# Designing a minibinder for an archaeal esterase

The target is an esterase from Archaea, possibly a single domain of it: MREHTSHFRVGFGDTDSTGRVYFPVYVRWIDEAFIEMLRLAGVTFKPDGGLRVDDETLGVTFVIGEYSCRIESPSTYDDQILVRVHVEEVRKKVLRVEALISTPAQDLILAKGGITYVCVDMSSGKSAEIPDKILSRIL

The starting minibinder is: MIIIFVDGKKIFILKLANQTILIVENEDYVDQYLVKDGEPYFLGSAKKEDGQIKDFRVRFPYLD

A model of the two together, with the target as the first chain:
């Protein structure tokens, strides 16, 4: 599974005092859409942040190396939001996820962004190669 | 979204999967920090356009 689309509805807790979606919410939406893509592929986070493939703990996690977003149009309470994420690039230790955020009809681009994830060995805290068991689920 | 006030500044807490980011509001910009072991580490700033952040990028210091 190399791409996924999540649906969100803007809640009051997503907006600032101007009534518009507060900018960090877009990053949270991208991250949540990617986590859902992983979950649908059988790749899940444990509460401590460690990754599993089905029932197998892998001893690694993803941490963020970079995030970015360009907001093209504002959104407000009760708007429905479509977040399409895809795996743009895979390197030995690094995974780039890019996102297109739009209205449900996909006739208006609300934002474009992405997150670069780095695979980390939980015991050492150092970057590590992404396990093939994970790669086989998202490529 | 969690908002707290420290010395008159708004601080927003952004929870991503396994990381916590602090967004510290200033008049014309916001500062972003990674929380690691209970300590904040500065990541970068974003400028406001018409009172809003419309374009931003943060690179995390690290990891070989």
């Amino acid at each position: 599974m190399r791409e996924h689309t999540s649906h969100f509805r803007v809640g009051f807790g997503d907006t600032d005092s101007t009534g518009r979606v507060y900018f960090p919410v877009y990053v949270r939406w991208i991250d949540e859409a990617f986590i859902e893509m992983l979950r649908l592929a059988g790749v899940t986070f444990k509460p401590d942040g460690g990754l599993r493939v089905d029932d197998e703990t892998l001893g690694v996690t993803f941490v963020i190396g970079e995030y970015s977003c360009r907001i093209e149009s504002p959104s407000t309470y009760d708007d429905q939001i479509l977040v399409r994420v895809h795996v743009e690039e895979v390197r030995k230790k690094v995974l780039r996820v890019e996102a297109l955020i739009s209205t449900p009809a996909q006739d208006l681009i609300l934002a474009k962004g992405g997150i670069t994830y780095v695979c980390v060995d939980m015991s050492s805290g150092k970057s590590a190669e992404i396990p093939d068991k994970i790669l086989s689920r998202i490529l | 979204m969690i908002i707290i006030f420290v010395d008159g500044k708004k601080i927003f807490i952004l929870k991503l999967a396994n990381q916590t980011i602090l967004i510290v509001e200033n008049e014309d910009y916001v500062d972003q920090y990674l929380v690691k072991d209970g300590e904040p580490y500065f990541l970068g700033s974003a400028k406001k356009e018409d009172g809003q952040i419309k374009d931003f990028r943060v690179r995390f210091p690290y990891l070989d």

All structures and binding effects here are computed predictions, not measurements.

## Step 1: R59Q+Y62F

Is R59Q+Y62F predicted to improve on the baseline, our starting design?

Prediction: No, roughly equal, so neither mutation is kept. On strand 6, binder Q59 rests against target E66 just as R59 does. Binder loop position 62 has no lasting contact as either Y or F.

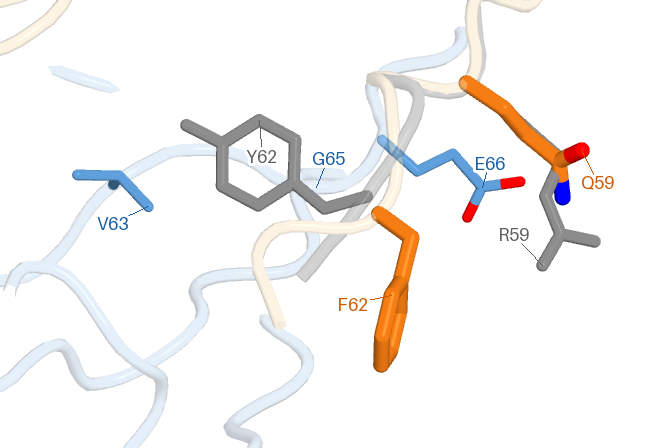
R59Q+Y62F near target V63, G65 and E66, with old side chains gray, new ones orange and target residues blue. Each close-up shows one of several predicted models, with close polar atoms joined by dashes; only those that persist from model to model count as bonds in the text.

## Step 2: L16Q+Q52R

What verdict would you give L16Q+Q52R?

Prediction: Strongly unfavourable; modelled binding falls sharply. Binder L16, on strand 2, nestles among target V27, R28, D31, I64 and Y67, whereas polar Q16 reaches only D31 and I64. Binder R52 gains a salt bridge to target D16 and a hydrogen bond to T18, though near the like-charged R20. Lost nonpolar packing at 16 probably dominates.

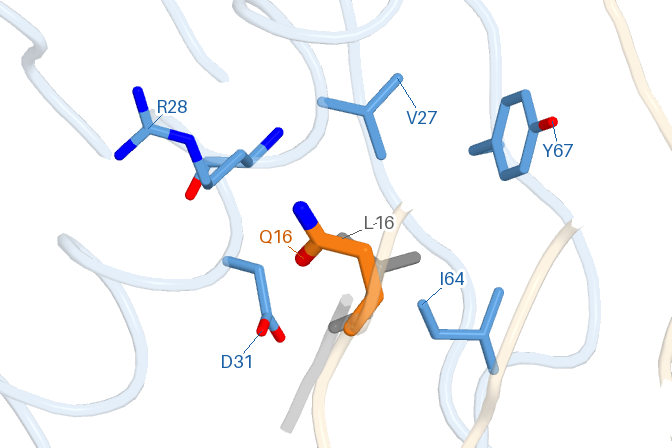
L16Q with target V27, R28, D31, I64 and Y67.

## Step 3: F12L+D64E

Is F12L+D64E beneficial, detrimental or neutral?

Prediction: Detrimental. On strand 2, binder L12 keeps target Y22 and adds P24, but gives up an aromatic ring. At the binder's tail, E64 loses the hydrogen bond D64 makes to target S127. Either mutation could be responsible.

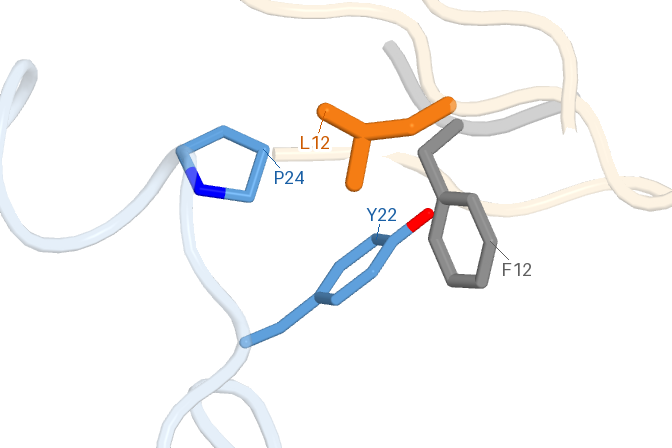
F12L beside target Y22 and P24.

## Step 4: F12I+N18G

Would you expect F12I+N18G to beat the baseline?

Prediction: No, roughly equal. Binder I12 still touches target Y22, so a ring seems optional there. In the binder's loop, G18 gives up the hydrogen bond from N18 to target T61 with no evident net cost.

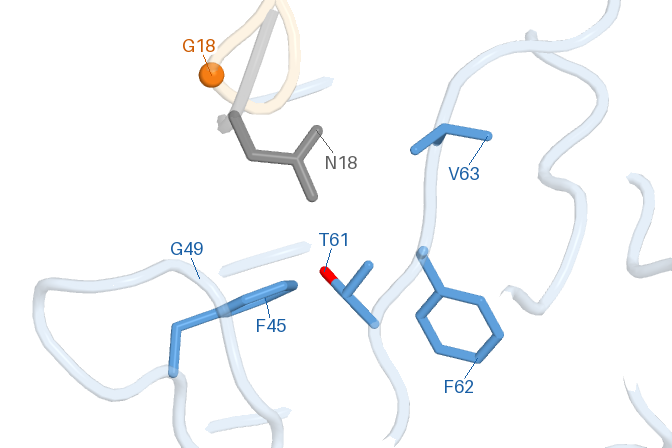
N18G near target F45, G49 and T61.

## Step 5: R59L+Y62V

What is your verdict on R59L+Y62V?

Prediction: Neutral; computed binding is flat. Binder L59 lies against target E66, and binder V62, like Y62, finds no stable partner. Charged, polar and nonpolar side chains all appear acceptable at 59.

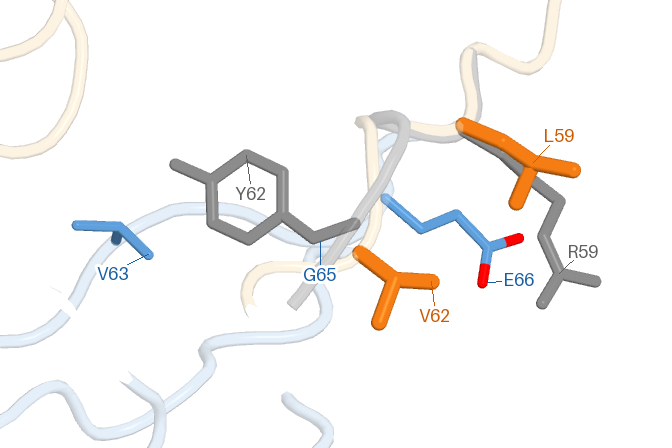
R59L+Y62V near target V63, G65 and E66.

## Step 6: L16M+N18T

Which label fits L16M+N18T: beneficial, detrimental or neutral?

Prediction: Neutral. Binder M16 preserves leucine's contacts with target V27, R28, D31, I64 and Y67, suggesting that a flexible nonpolar chain can fill the same space. Binder T18 trades the hydrogen bond to target T61 for contact with G49.

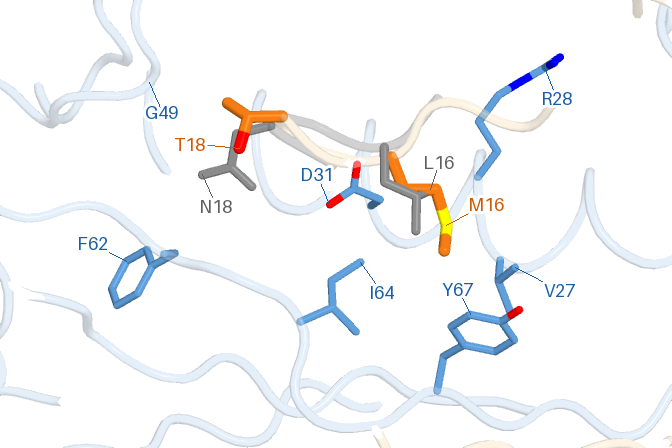
L16M+N18T with target V27, R28, D31, G49, I64 and Y67.

## Step 7: A17P+I23L

Does A17P+I23L improve on the baseline?

Prediction: No, a step backward. Proline has no backbone NH, and binder P17 loses the backbone hydrogen bond from A17 to target D31, touching I35 instead. Neighbouring binder L16 slips off target V27, R28 and Y67. On strand 3, binder L23 retains target F23 and P24. The disturbed loop is a plausible cause, but I23L cannot be cleared.

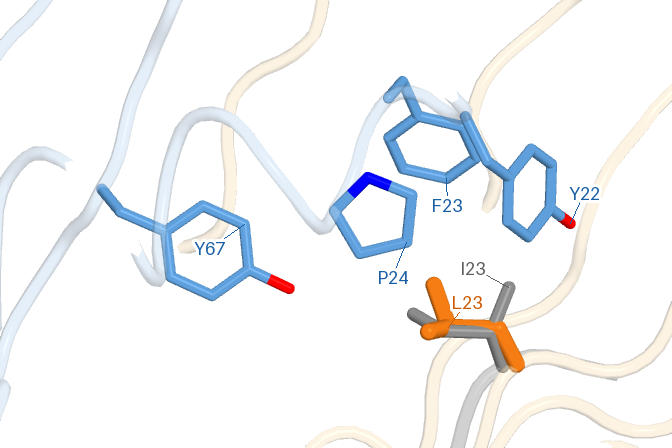
I23L near target F23 and P24.

## Step 8: M1H+L16D

How would you judge M1H+L16D?

Prediction: Strongly unfavourable; expected binding drops steeply. Binder D16 loses leucine's packing and puts a negative charge beside target D31, while binder A17 loses its hydrogen bond to that residue. Binder H1 exchanges methionine's contacts with target G13, D14 and Y22 for hydrogen bonds to the G13 backbone and R28. Repulsion and lost packing at 16 are the likelier causes.

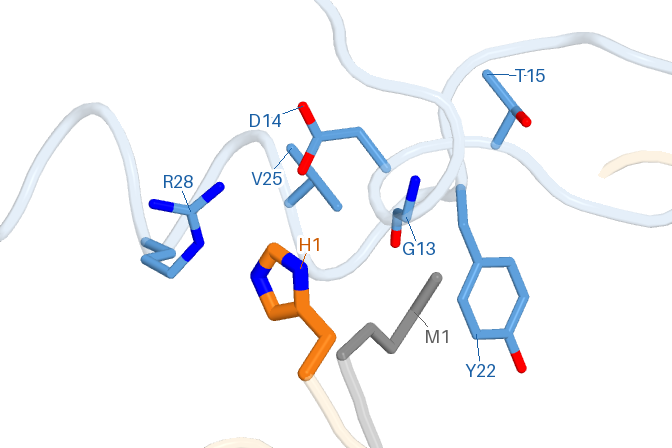
M1H near target G13, D14, Y22 and R28.

## Step 9: Q32H+D55W

Would you call Q32H+D55W beneficial, detrimental or neutral?

Prediction: Neutral. On strand 4, binder H32 touches target F23 in place of glutamine's hydrogen bond to Y67. On strand 6, binder W55 sacrifices a salt bridge to target R70 but spreads across S68, C69 and R70. Gains and losses may cancel.

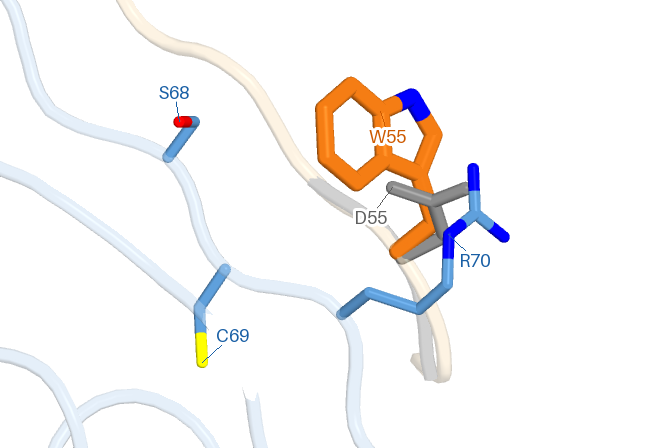
D55W against target S68, C69 and R70.

## Step 10: L14S+F60I

Is L14S+F60I predicted to be an improvement?

Prediction: No, a step backward. On strand 2, the small, polar binder S14 only grazes target P24, which L14 covers, and binder L16 loses target D31 and I64. On strand 6, binder I60 keeps phenylalanine's contacts with target I64, G65 and Y67. The contacts point toward L14S without isolating it.

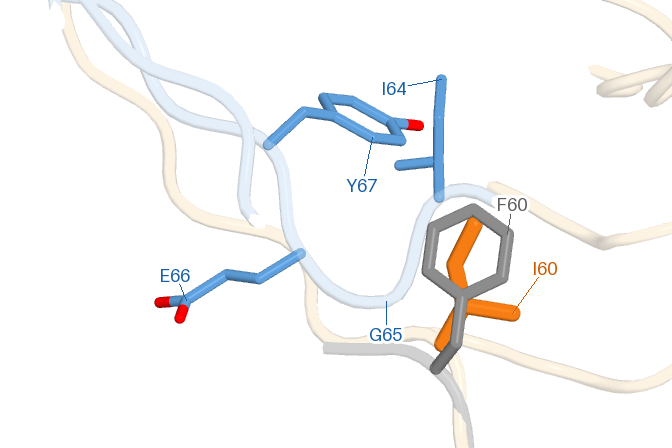
F60I beside target I64, G65 and Y67.

## Step 11: N18F+R57L

What verdict does N18F+R57L earn?

Prediction: Neutral; modelled binding holds level. Binder F18 swaps the hydrogen bond to target T61 for packing against F45 and G49. On strand 6, binder L57 still touches target E66 and S68 but cannot form arginine's salt bridge. Binder R59 now pairs with target E66, perhaps compensating.

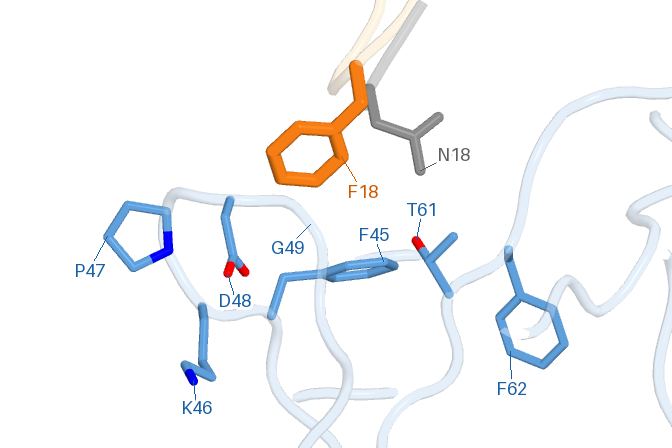
N18F near target F45, G49 and T61.

## Step 12: M1I+D64E

Beneficial, detrimental or neutral: which describes M1I+D64E?

Prediction: Neutral. Binder I1 leaves target G13, D14 and Y22 for V25, and binder E64 again forfeits the hydrogen bond to target S127. Both chain ends seem forgiving, which shifts suspicion in step 3 toward F12L, although the contacts do not explain why leucine would fare worse than isoleucine there.

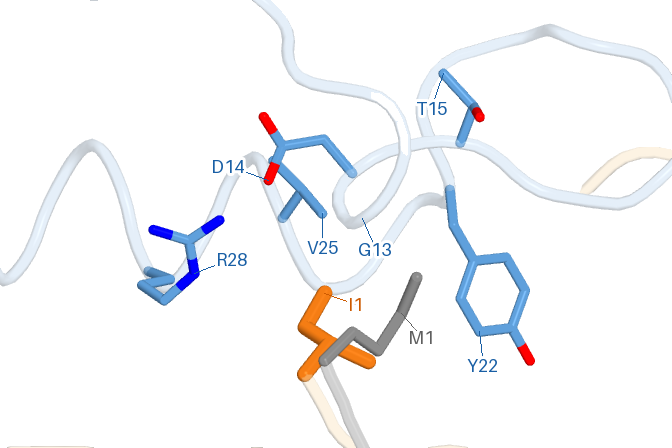
M1I near target G13, D14, Y22 and V25.

## Step 13: L16E+R59F

Does L16E+R59F outperform the baseline?

Prediction: No, a step backward. Binder E16 sits near the acidic target D31 and E32 and keeps only D31 of leucine's partners. The hydrogen bonds from binder A17 and N18 also disappear. Binder F59 simply leans on target E66, as earlier replacements do, so the acid at 16 is the probable cause.

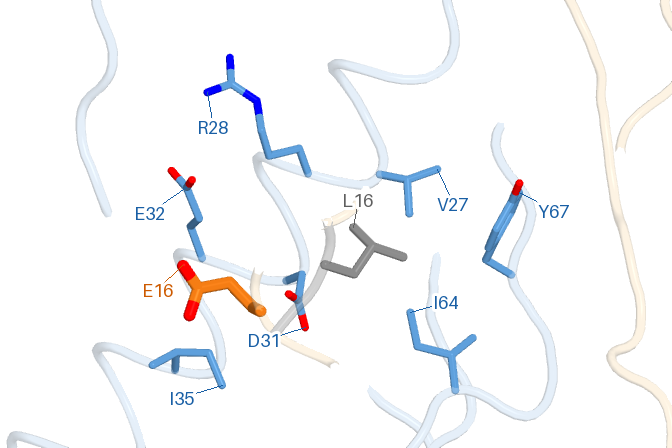
L16E among target V27, R28, D31, E32, I64 and Y67.

## Step 14: Q52R+F60L

What verdict would you give Q52R+F60L?

Prediction: Favourable; computed binding goes up, and this becomes the baseline. Binder L60 keeps target I64, G65 and Y67, including the backbone hydrogen bond to G65. Binder R52 lies against target R20 despite their like charges, where Q52 only brushes the loop. Binder L14, I21 and F56 gain contacts with target V27, Y67 and S68 respectively, while binder L16 loses Y67. The interface may settle more snugly, but neither mutation can claim sole credit.

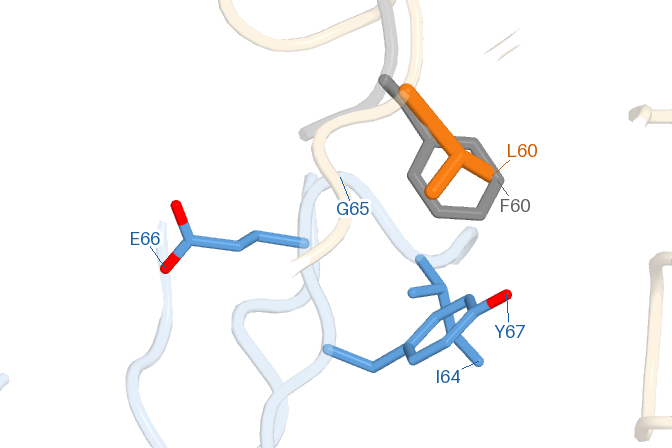
F60L beside target I64, G65 and Y67.

## Step 15: Q32H+A46S

Which label would you choose for Q32H+A46S: beneficial, detrimental or neutral?

Prediction: Beneficial, and both mutations join the baseline. Binder H32 retains glutamine's hydrogen bond to target Y67 and adds contact with F23, as suits a polar ring. Binder R52 now forms a salt bridge with target D16 and a hydrogen bond with T18. Binder position 46, on strand 5, makes no lasting target contact either way. Since Q32H is neutral alongside D55W, any benefit from it seems to depend on context.

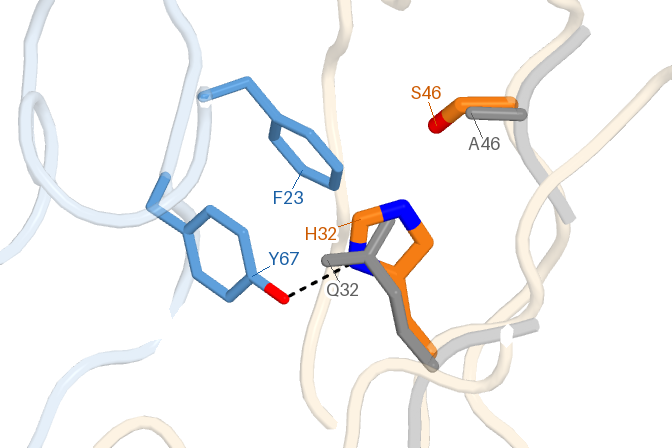
Q32H+A46S, with target F23 and Y67.

## Step 16: E25D+K54I

Would you expect E25D+K54I to improve on this baseline?

Prediction: No, a step backward. On strand 3, the shorter binder D25 still hydrogen-bonds to target Y22 but no longer packs against it. Binder I54 keeps the backbone hydrogen bond to target I71, while binder R52 loses its salt bridge to target D16. Reduced reach at 25 may matter, though the pair leaves this uncertain.

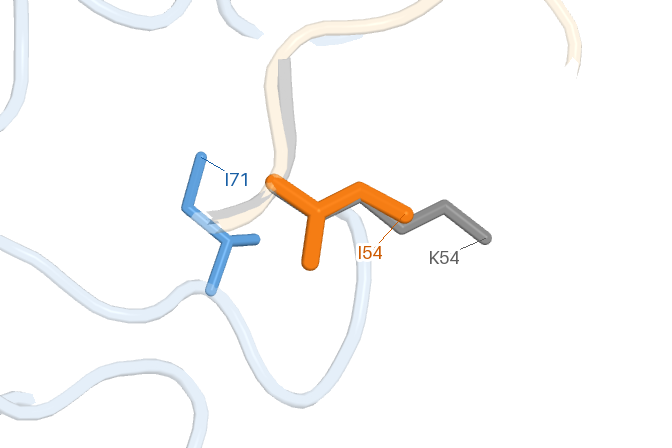
K54I beside target I71.

## Step 17: R59Y+L60I

How would you judge R59Y+L60I?

Prediction: Neutral; expected binding is flat. Binder Y59 rests on target E66, which R59 only skims in this baseline. Binder I60 matches leucine's contacts with target I64, G65 and Y67. This tolerance of isoleucine strengthens the case against L14S in step 10.

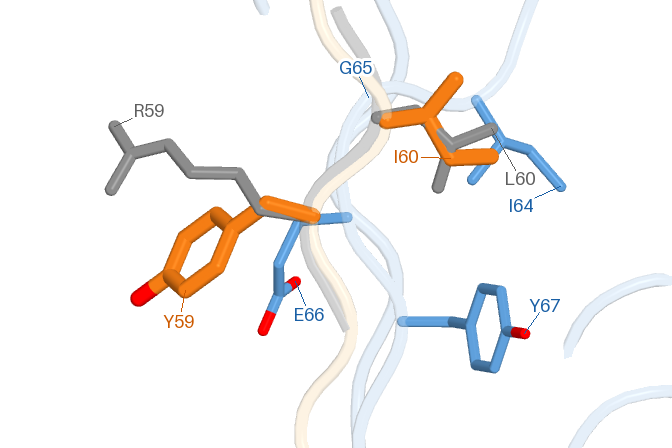
R59Y+L60I along target I64, G65, E66 and Y67.

## Step 18: I53V+K54I

Is I53V+K54I beneficial, detrimental or neutral?

Prediction: Neutral. In the loop before strand 6, binder V53 still reaches target F23, and binder I54 holds target I71 through its backbone, a bond that needs no particular side chain. E25D therefore looks the likelier liability in step 16.

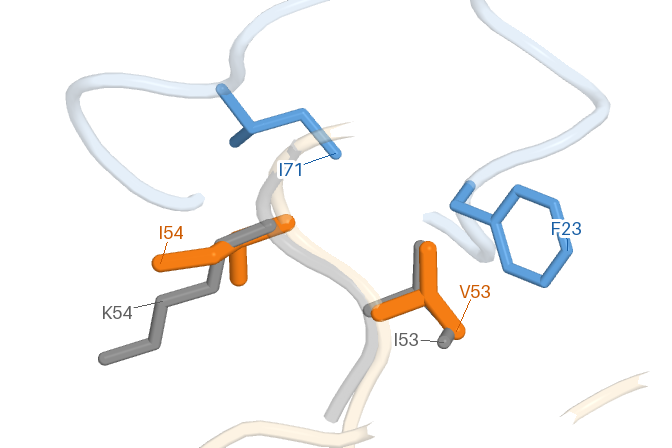
I53V+K54I with target F23 and I71.

## Step 19: I23L+R52N

Is I23L+R52N predicted to beat the baseline?

Prediction: No, a step backward. Short, uncharged binder N52 loses arginine's bonds to target D16 and T18 and scarcely reaches R20. Binder L23 keeps target F23 and P24, while binder L14 loses target V27 and binder L16 loses R28 but regains Y67. Losing arginine is a plausible cause, yet both pairs containing I23L fare worse, so it may contribute.

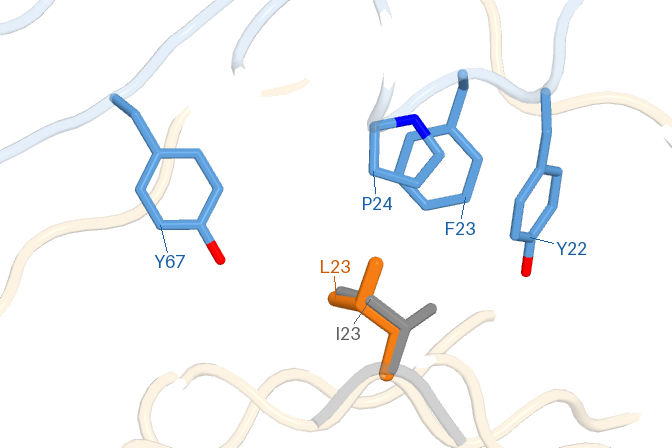
I23L near target F23 and P24.

## The resulting design

The best design comes from step 15 and carries Q32H+A46S+Q52R+F60L. It is predicted to bind far better than the starting design, with a confidently modelled interface.

Its sequence is: MIIIFVDGKKIFILKLANQTILIVENEDYVDHYLVKDGEPYFLGSSKKEDGRIKDFRVRLPYLD

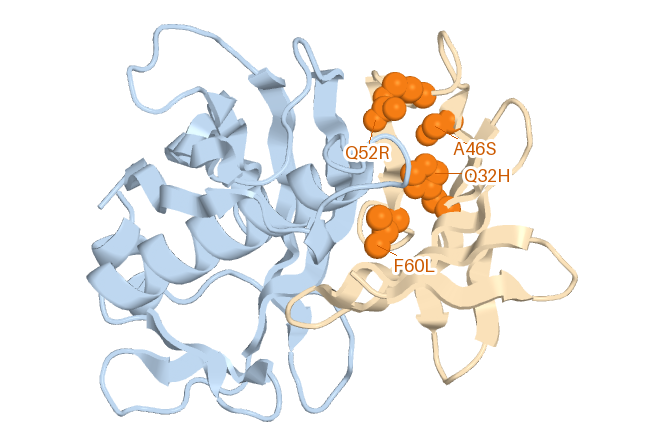
The whole final complex, with the target pale blue, the binder pale orange and side chains that differ from the start as orange spheres.

## What this target wants

The predictions favour a binder that pairs with an exposed target strand and covers the neighbouring helix. Binder K54, F56, V58 and L60 make backbone hydrogen bonds to target I71, C69, Y67 and G65. Position 60 accepts F, L or I, with L in the best design. Binder F56, never varied, also spans target F23 and V27.

The clearest side-chain preference is for nonpolar L or M at binder position 16, against target V27, R28, D31 and I64. Every pair placing Q, D or E there is predicted to bind worse. More tentatively, the predictions favour binder L14 and I23 over target P24, A17 with its backbone NH free for target D31, and the long E25 against target Y22. The best design also uses a polar ring, H32, between target F23 and Y67, and a long cation, R52, reaching target D16 and T18.

Binder positions 18 and 59 appear tolerant, but varying them brings no predicted gain. The changes to avoid are acids near target D31 and E32 and, less certainly, proline at binder position 17, leucine at 12 or 23, and shorter side chains at 14, 25 or 52.